Biochemist: The target is a four helix bundle protein from Bacteroidota, possibly just one domain of it: MWPLYLADTKNFFIIARGSVTETMEHLSAAYDEKYIDENELNAGDAKCELVFKLVNGYINYLEKSKAQSK

The starting nanobody, numbered sequentially along its chain, is: DVQLVESGGGLVHPGGSLRLSCAASGRTSSIYAMGWFRQAPGKDREFVAAILLVIGFTYYADSVQGRFTISRDNDKNSVYLQMNSLKPEDTAVYYCAAFTIELGDDGDKPSIYWGRGTQVTVSS

Predicted structure:
């Protein structure tokens, strides 16, 4: 049986993924309103894109683990 | 490899507070999230709180929301759990966890590293 604490862990990563997306939206808005320049936007977006990939990688791992444990 | 050392557990009365600490060492560059789990005697291990280190996103189990706060210091390798308004049902061994993933040509390499745990006892 797949442990319930891993189910909660997956839920953490799923919700965290949404928070990364919101951060990217805030960066875009800050750039549009001239609070940050293009270099700052690009650096922030690159960091968010890396985190997004890592979070997705972990979600996929946990989903495969659950499917194999059925 | 990642090594995790918890500290700060102890005995407190209901309504009291404790602060747990977790220090990570070893290959810490692959850690991008850390969290706290707990296991009471005779029960399954349960999620308590986690933090996504890069952007500081935090998430809590419903049973601790509003009472516990996960944070990290300026040193990215340590996380804390501030536990307020403690209840007898919070009694458990608390484990620190580090979530790692290494992206590679031969596939992603996710892992979870666990500390040895620290006892928290809430009793009259």
């Amino acid at each position: 049986m797949w442990p319930l604490y891993l189910a909660d862990t997956k839920n953490f990563f799923i919700i965290a993924r949404g928070s990364v997306t919101e951060t990217m939206e805030h960066l875009s808005a800050a750039y549009d309103e001239k609070y940050i320049d293009e270099n700052e936007l690009n650096a922030g977006d690159a960091k968010c894109e890396l985190v997004f990939k890592l979070v997705n990688g972990y979600i996929n791992y946990l989903e495969k683990s659950k499917a194999q444990s059925k | 490899d990642v090594q995790l050392v918890e500290s700060g557990g102890g005995l407190v009365h209901p309504g009291g507070s404790l602060r747990l600490s977790c220090a990570a060492s070893g290959r810490t560059s692959s850690i991008y999230a850390m969290g706290w789990f707990r296991q009471a005697p005779g029960k399954d291990r349960e999620f308590v709180a986690a933090i996504l280190l890069v952007i500081g996103f935090t998430y809590y189990a419903d049973s601790v929301q509003g009472r516990f706060t996960i944070s990290r210091d300026n040193d990215k390798n340590s996380v804390y759990l501030q536990m307020n308004s403690l209840k007898p049902e919070d009694t458990a061994v608390y484990y620190c966890a580090a979530f790692t993933i290494e992206l590679g040509d031969d596939g992603d390499k996710p892992s979870i590293y666990w500390g040895r745990g620290t006892q928290v006892t809430v009793s009259s």

Structural biologist: However plausible they seem, the structures and binding effects here are all computed, and none is measured.

Biochemist: In the nanobody's CDR3, Ile112 rests against the target's Tyr58. Tell me if Ile112Asp compromises predicted binding.

Structural biologist: It doesn't; it strengthens it, so this mutant becomes the best design so far. Asp112 keeps the contact and adds a hydrogen bond to Tyr58, although the binder's Ser111 loses its backbone bond to that residue. A polar partner probably suits the tyrosine's hydroxyl.

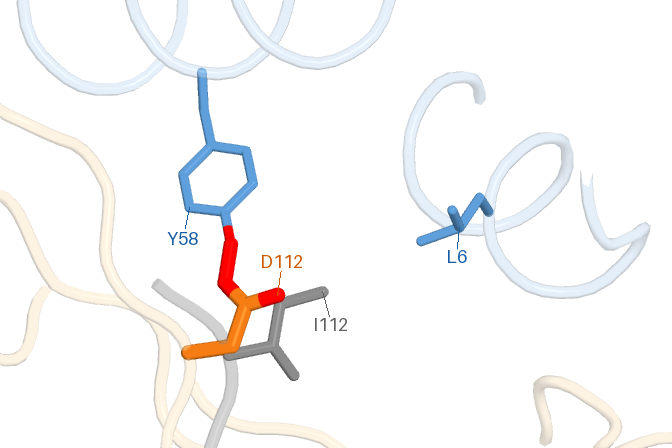
Ile112Asp beside the target's Leu6 and Tyr58, with the old side chain gray, the new one orange and target residues blue. Throughout, dashed lines are the polar contacts of just the one model drawn; only those that persist from model to model count as bonds in the text.

Biochemist: Next is Tyr32Phe + Asp112Glu. Tyr32, in CDR1, lies against the target's Phe13 and Leu54, while Asp112 bonds to Tyr58. Does predicted affinity improve?

Structural biologist: Yes, greatly, and both mutations carry forward. Phe32 also reaches the target's Val55 and Tyr58, whereas Glu112 only grazes Tyr5, Leu6 and Tyr58. A ring without a hydroxyl may suit that hydrophobic patch, but the credit belongs to the pair.

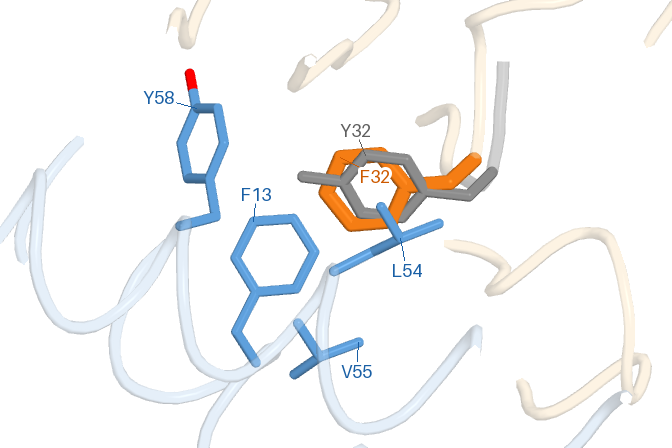
Tyr32Phe among the target's Phe13, Leu54, Val55 and Tyr58.

Biochemist: Leu52, in CDR2, meets the target's Val51 and Val55, and Thr100, in CDR3, just brushes Tyr58. Does Leu52Val + Thr100Leu make the binder less effective in the predictions?

Structural biologist: Yes, less effective. Val52 contacts the target's Phe12 instead of those valines, and Leu100 remains peripheral. The binder's Ile55 also trades the target's Val20 for Val51. Lost reach at position 52 is a plausible cause, though it isn't isolated.

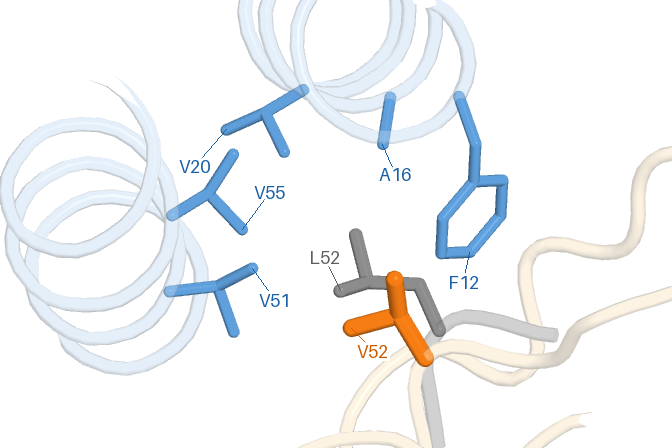
Leu52Val with the target's Phe12, Val51 and Val55.

Biochemist: Ala33, in CDR1, touches the target's Phe13, and Ile101, in CDR3, covers Leu54, Gly57 and Tyr58. Would Ala33Ser + Ile101Asn be expected to bind better or worse than the best design so far?

Structural biologist: Better, and it takes over that role. Ser33 keeps Phe13, while Asn101 lies against the target's Leu54 and hydrogen-bonds to its backbone. The binder's Leu103 gains Leu50, and Ser111 and Glu112 form bonds to Tyr58. The amide may anchor the loop, though either mutation could contribute.

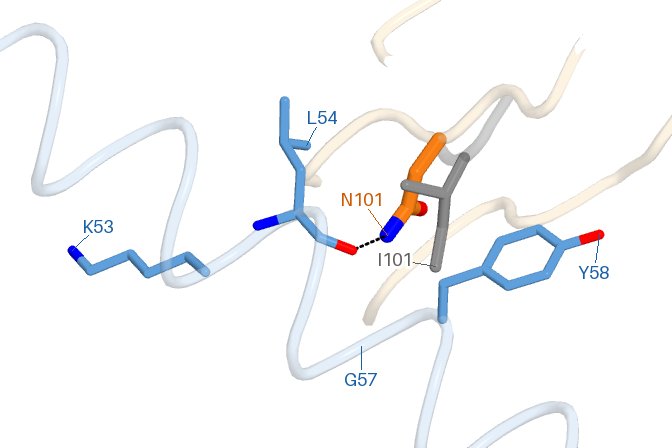
Ile101Asn near the target's Leu54, Gly57 and Tyr58.

Biochemist: Ala50, in CDR2, sits against the target's Phe12. Tell me if Ala50Val weakens binding in the model.

Structural biologist: Yes, severely. Val50 still touches Phe12, but the binder's Phe47 loses that ring, Leu52 loses the target's Val55, and Ile55 loses Ser19. There seems to be too little room for a branched side chain.

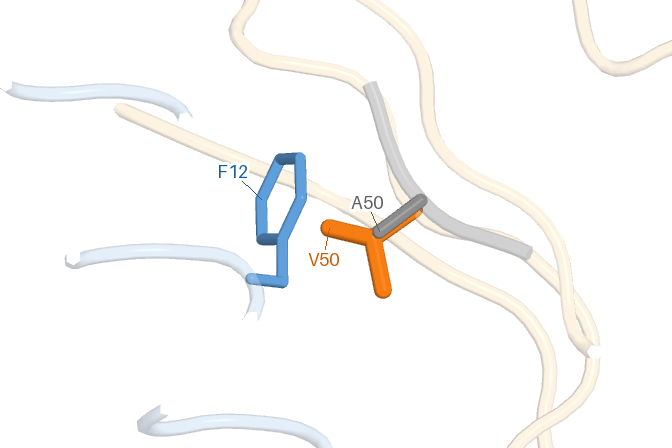
Ala50Val against the target's Phe12.

Biochemist: Asn101 bonds to the backbone of the target's Leu54, and Ser111 uses its own backbone to bond to Tyr58. Does Asn101Val + Ser111Ala raise the computed affinity?

Structural biologist: No, it drops. Ala111 preserves its bond, but Val101 can only lean on Leu54, and the binder's Leu103 leaves the target's Leu50 and Lys53. I suspect the missing amide, without being able to separate the mutations.

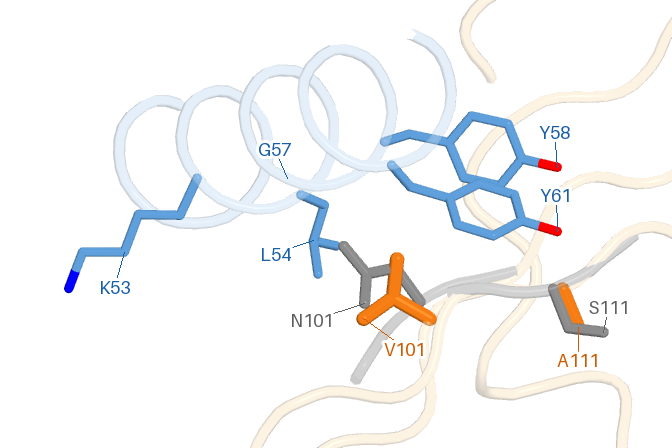
Asn101Val + Ser111Ala near the target's Leu54, Tyr58 and Tyr61.

Biochemist: Ile51, in CDR2, hardly contacts the target's Phe12, and Ser111 has that bond to Tyr58. Is Ile51Leu + Ser111Val predicted to be a less effective binder?

Structural biologist: Yes, far less. Leu51 stays marginal, and Val111 has no stable target contact. The binder's Leu52 leaves the target's Val51 and Val55, and Asn101 loses its bond. Either mutation might shift the loops, and a new salt bridge from the binder's Asp108 to the target's Lys64 doesn't compensate.

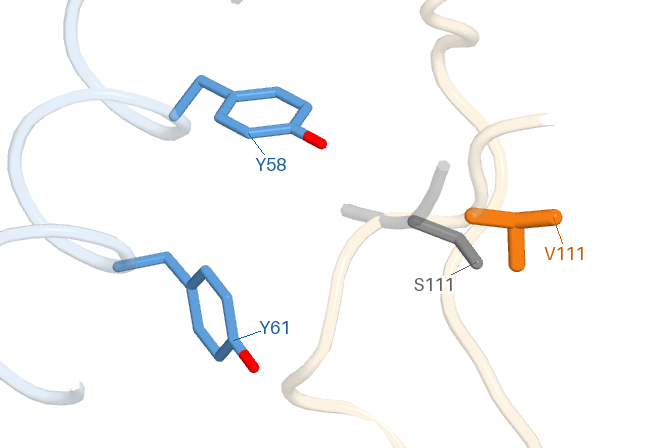
Ser111Val with the target's Tyr58 and Tyr61.

Biochemist: Phe32 nestles among the target's Phe13, Leu54, Val55 and Tyr58. Should Phe32Ala bind better or worse than the best design so far?

Structural biologist: Much worse, by prediction. Ala32 retains only Leu54, and the binder's Glu112 loses its hydrogen bonds to the target's Tyr58 and Tyr61. A methyl group presumably leaves a gap where the ring joined both helices.

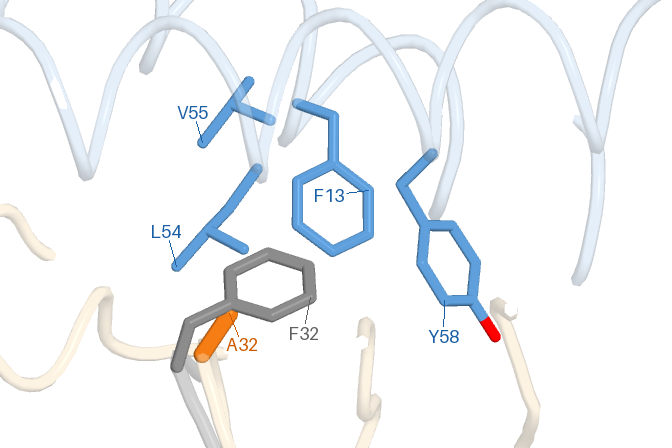
Phe32Ala among the target's Phe13, Leu54, Val55 and Tyr58.

Biochemist: Back to Ala50, against the target's Phe12. Tell me if Ala50Glu compromises modelled binding.

Structural biologist: Yes, badly. No reliable bound arrangement emerges, so I can't describe new contacts. As with valine, size is a likely problem, and burying a charge beside an aromatic ring would add to it.

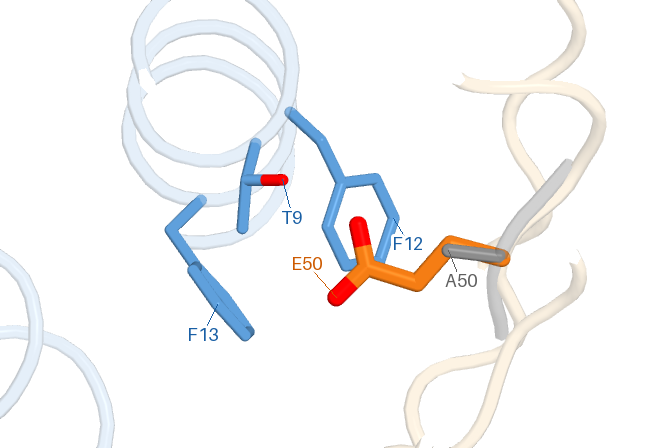
Ala50Glu laid onto the earlier design's pose, with the target's Thr9, Phe12 and Phe13.

Biochemist: Asn101 and Ser111 bond to the target's Leu54 and Tyr58, respectively. Does Asn101Trp + Ser111Tyr improve predicted affinity?

Structural biologist: No, it falls sharply. Trp101 touches Leu54 without the hydrogen bond, and Tyr111 only skims Tyr58. The binder's Glu112 also loses its bond to the target's Tyr61. Bulky rings appear to be a poor exchange for these polar links.

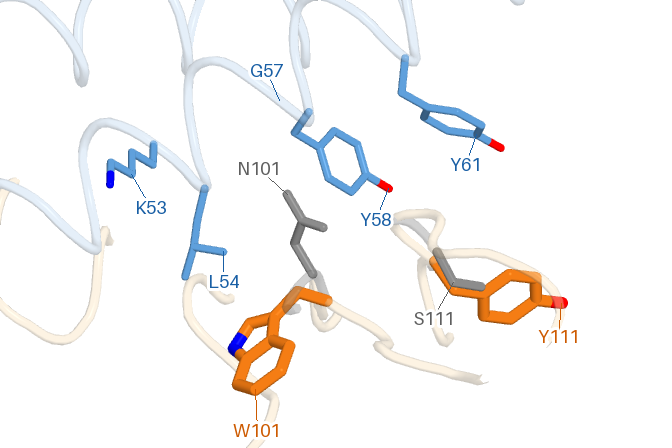
Asn101Trp + Ser111Tyr near the target's Leu54, Tyr58 and Tyr61.

Biochemist: Asp108, in CDR3, lightly brushes the target's Lys53, Gly57 and Tyr58. Does Asp108Asn make the binder less effective in the model?

Structural biologist: No, about equally effective, so Asp108 stays. Asn108 is similarly loose against Lys53 and Gly57. The charge apparently matters little at this edge, despite the nearby lysine.

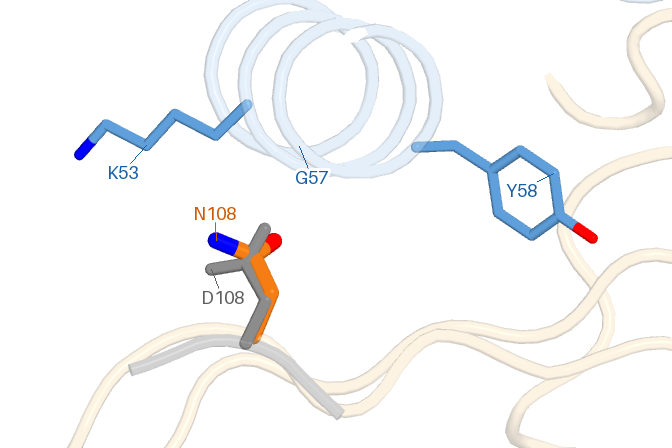
Asp108Asn near the target's Lys53, Gly57 and Tyr58.

Biochemist: Pro110, in CDR3, rests on the target's Tyr58 and Tyr61. Would Pro110Tyr be predicted to bind better or worse?

Structural biologist: Far worse. Tyr110 keeps those contacts and adds Gly57, but the binder's Phe32 loses the target's Val55, Leu52 loses Val51, and Ile55 loses Ser19. Proline's compact, rigid ring may help the whole binder seat properly.

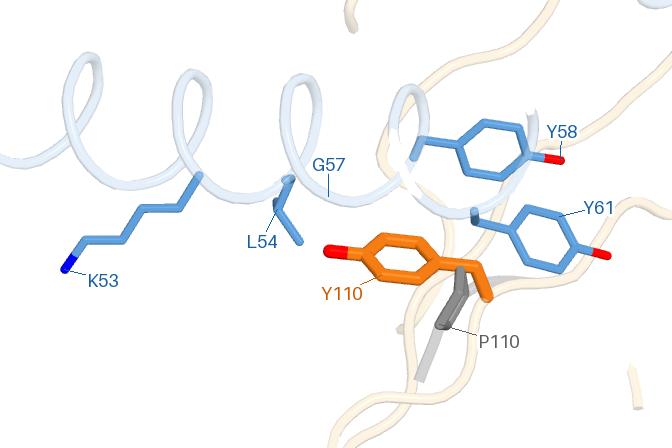
Pro110Tyr beside the target's Gly57, Tyr58 and Tyr61.

Biochemist: Now Asn101Leu alone, replacing the amide that bonds to the target's Leu54 backbone. Tell me if predicted binding suffers.

Structural biologist: Yes, it does. Leu101 contacts Leu54 and Gly57 but cannot make that bond. The binder's Leu103 loses the target's Leu50, and Glu112 loses its bonds to Tyr58 and Tyr61. Since leucine is close to asparagine in size, this points to the amide's hydrogen bonding.

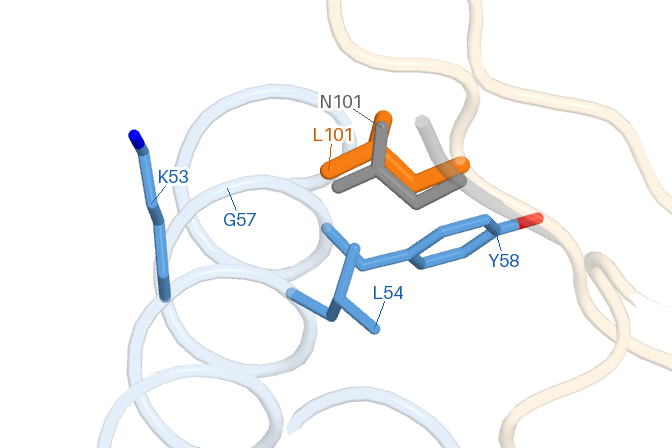
Asn101Leu near the target's Leu54, Gly57 and Tyr58.

Biochemist: Phe32 contacts the target's Phe13, Leu54, Val55 and Tyr58, and Pro110 contacts Tyr58 and Tyr61. Does Phe32Tyr + Pro110Met improve the computed affinity?

Structural biologist: No, it drops steeply. Both positions keep their partners, and Met110 adds the target's Gly57, but the binder's Asn101 and Ser111 lose their hydrogen bonds. Removing proline may unsettle CDR3, though the restored hydroxyl could also be costly.

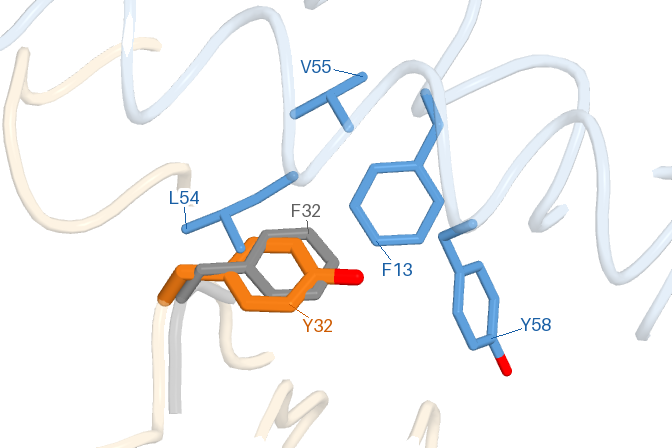
Phe32Tyr among the target's Phe13, Leu54, Val55 and Tyr58.

Biochemist: Leu103, in CDR3, lies along the target's Leu50, Lys53 and Leu54. Is Leu103Ile expected to be less effective?

Structural biologist: No, it's about as effective, and Leu103 is retained. Ile103 holds Lys53 and Leu54 but not Leu50, suggesting that this last contact is dispensable.

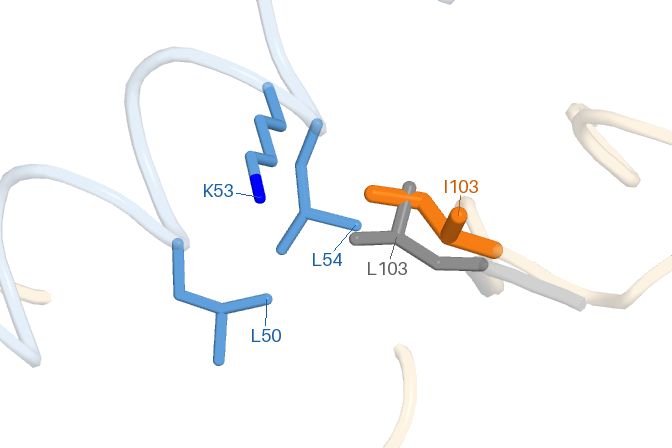
Leu103Ile beside the target's Leu50, Lys53 and Leu54.

Biochemist: Phe32 fills the patch around the target's Phe13 and Leu54, and Leu52 meets Val51 and Val55. Would Phe32Leu + Leu52Pro bind better or worse in the predictions?

Structural biologist: Much worse, with no trustworthy model of the complex. Leucine may underfill the ring's space, and proline may distort CDR2, but I can't tell which matters more.

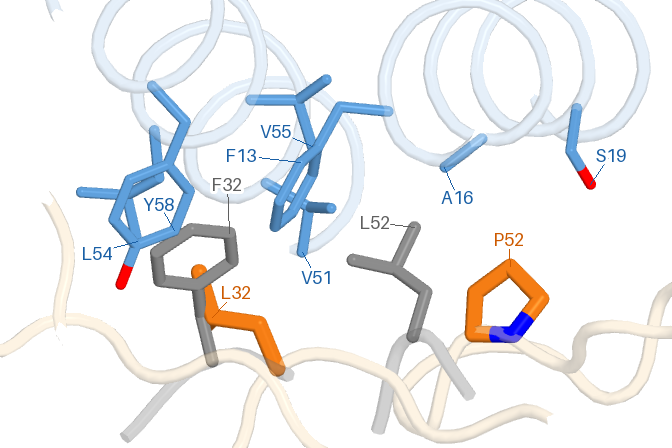
Phe32Leu + Leu52Pro with the target's Phe13, Val51, Leu54 and Val55.

Biochemist: Phe32 occupies that same patch, and Glu112 bonds to the target's Tyr58 and Tyr61. Tell me if Phe32Ala + Glu112Thr compromises predicted binding.

Structural biologist: Yes, heavily. Ala32 makes no persistent contact, and Thr112 bonds only to Tyr58. Phe32Ala alone already carries a large penalty, so this says little about threonine.

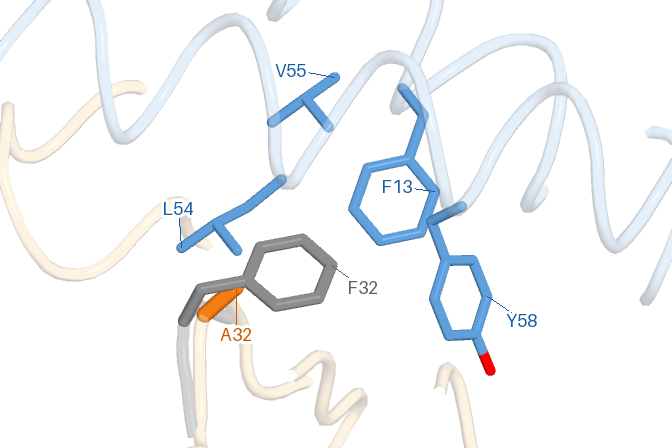
Phe32Ala with the target's Phe13, Leu54, Val55 and Tyr58.

Biochemist: The binder's Ile55, in CDR2, reaches the target's Ser19 and Val20. Does Ile55Val improve modelled affinity?

Structural biologist: No, it drops. The new valine only grazes Val20, so isoleucine's extra carbon probably supplies the necessary reach.

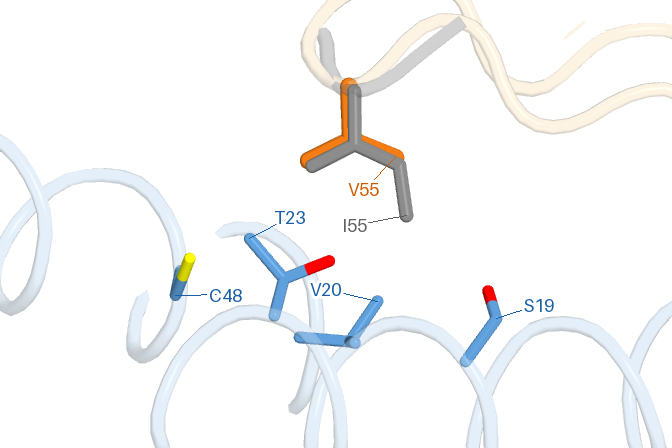
Ile55Val near the target's Ser19, Val20, Thr23 and Cys48.

Biochemist: Which design is best overall?

Structural biologist: The one carrying Tyr32Phe + Ala33Ser + Ile101Asn + Ile112Glu. It has a confidently modelled interface and is predicted to bind far better than the start. Its sequence is: DVQLVESGGGLVHPGGSLRLSCAASGRTSSIFSMGWFRQAPGKDREFVAAILLVIGFTYYADSVQGRFTISRDNDKNSVYLQMNSLKPEDTAVYYCAAFTNELGDDGDKPSEYWGRGTQVTVSS

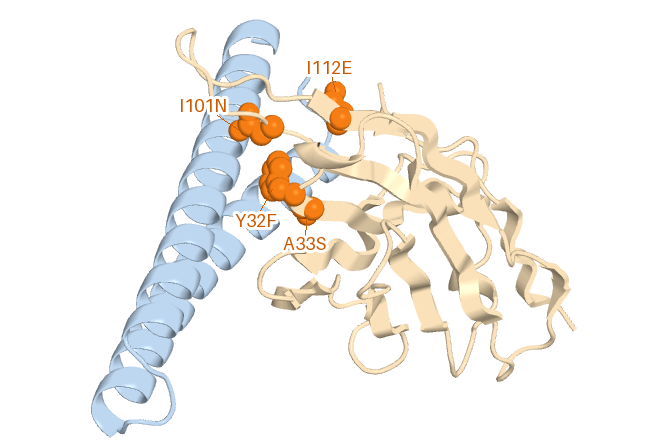
The final complex, with the target pale blue, the binder pale orange and side chains that differ from the start as orange spheres.

Biochemist: What does this target want from a binder?

Structural biologist: The predictions favor close hydrophobic packing with a few well-placed polar links. They prefer phenylalanine at binder position 32, against the target's Phe13, Leu54, Val55 and Tyr58, and a small alanine at 50, against Phe12. Leu52 and Ile55 appear to need their length to reach the target's Val51 and Val55, and Ser19 and Val20, respectively.

In CDR3, they favor Asn101 bonding to the target's Leu54 backbone, Pro110 against Tyr58 and Tyr61, a small residue at 111, and an acidic one at 112 to bond to those tyrosines. Position 103 tolerates isoleucine, and 108 tolerates asparagine. The binder's Phe37, Arg45, Phe47, Phe57, Tyr59, Phe99 and Trp114 also contact the target, but no mutant tests them.

The predictions argue against shrinking position 32 or 55, adding bulk or charge at 50, putting a hydrophobic residue at 101, and replacing Pro110 with a larger side chain, even when it touches more of the target.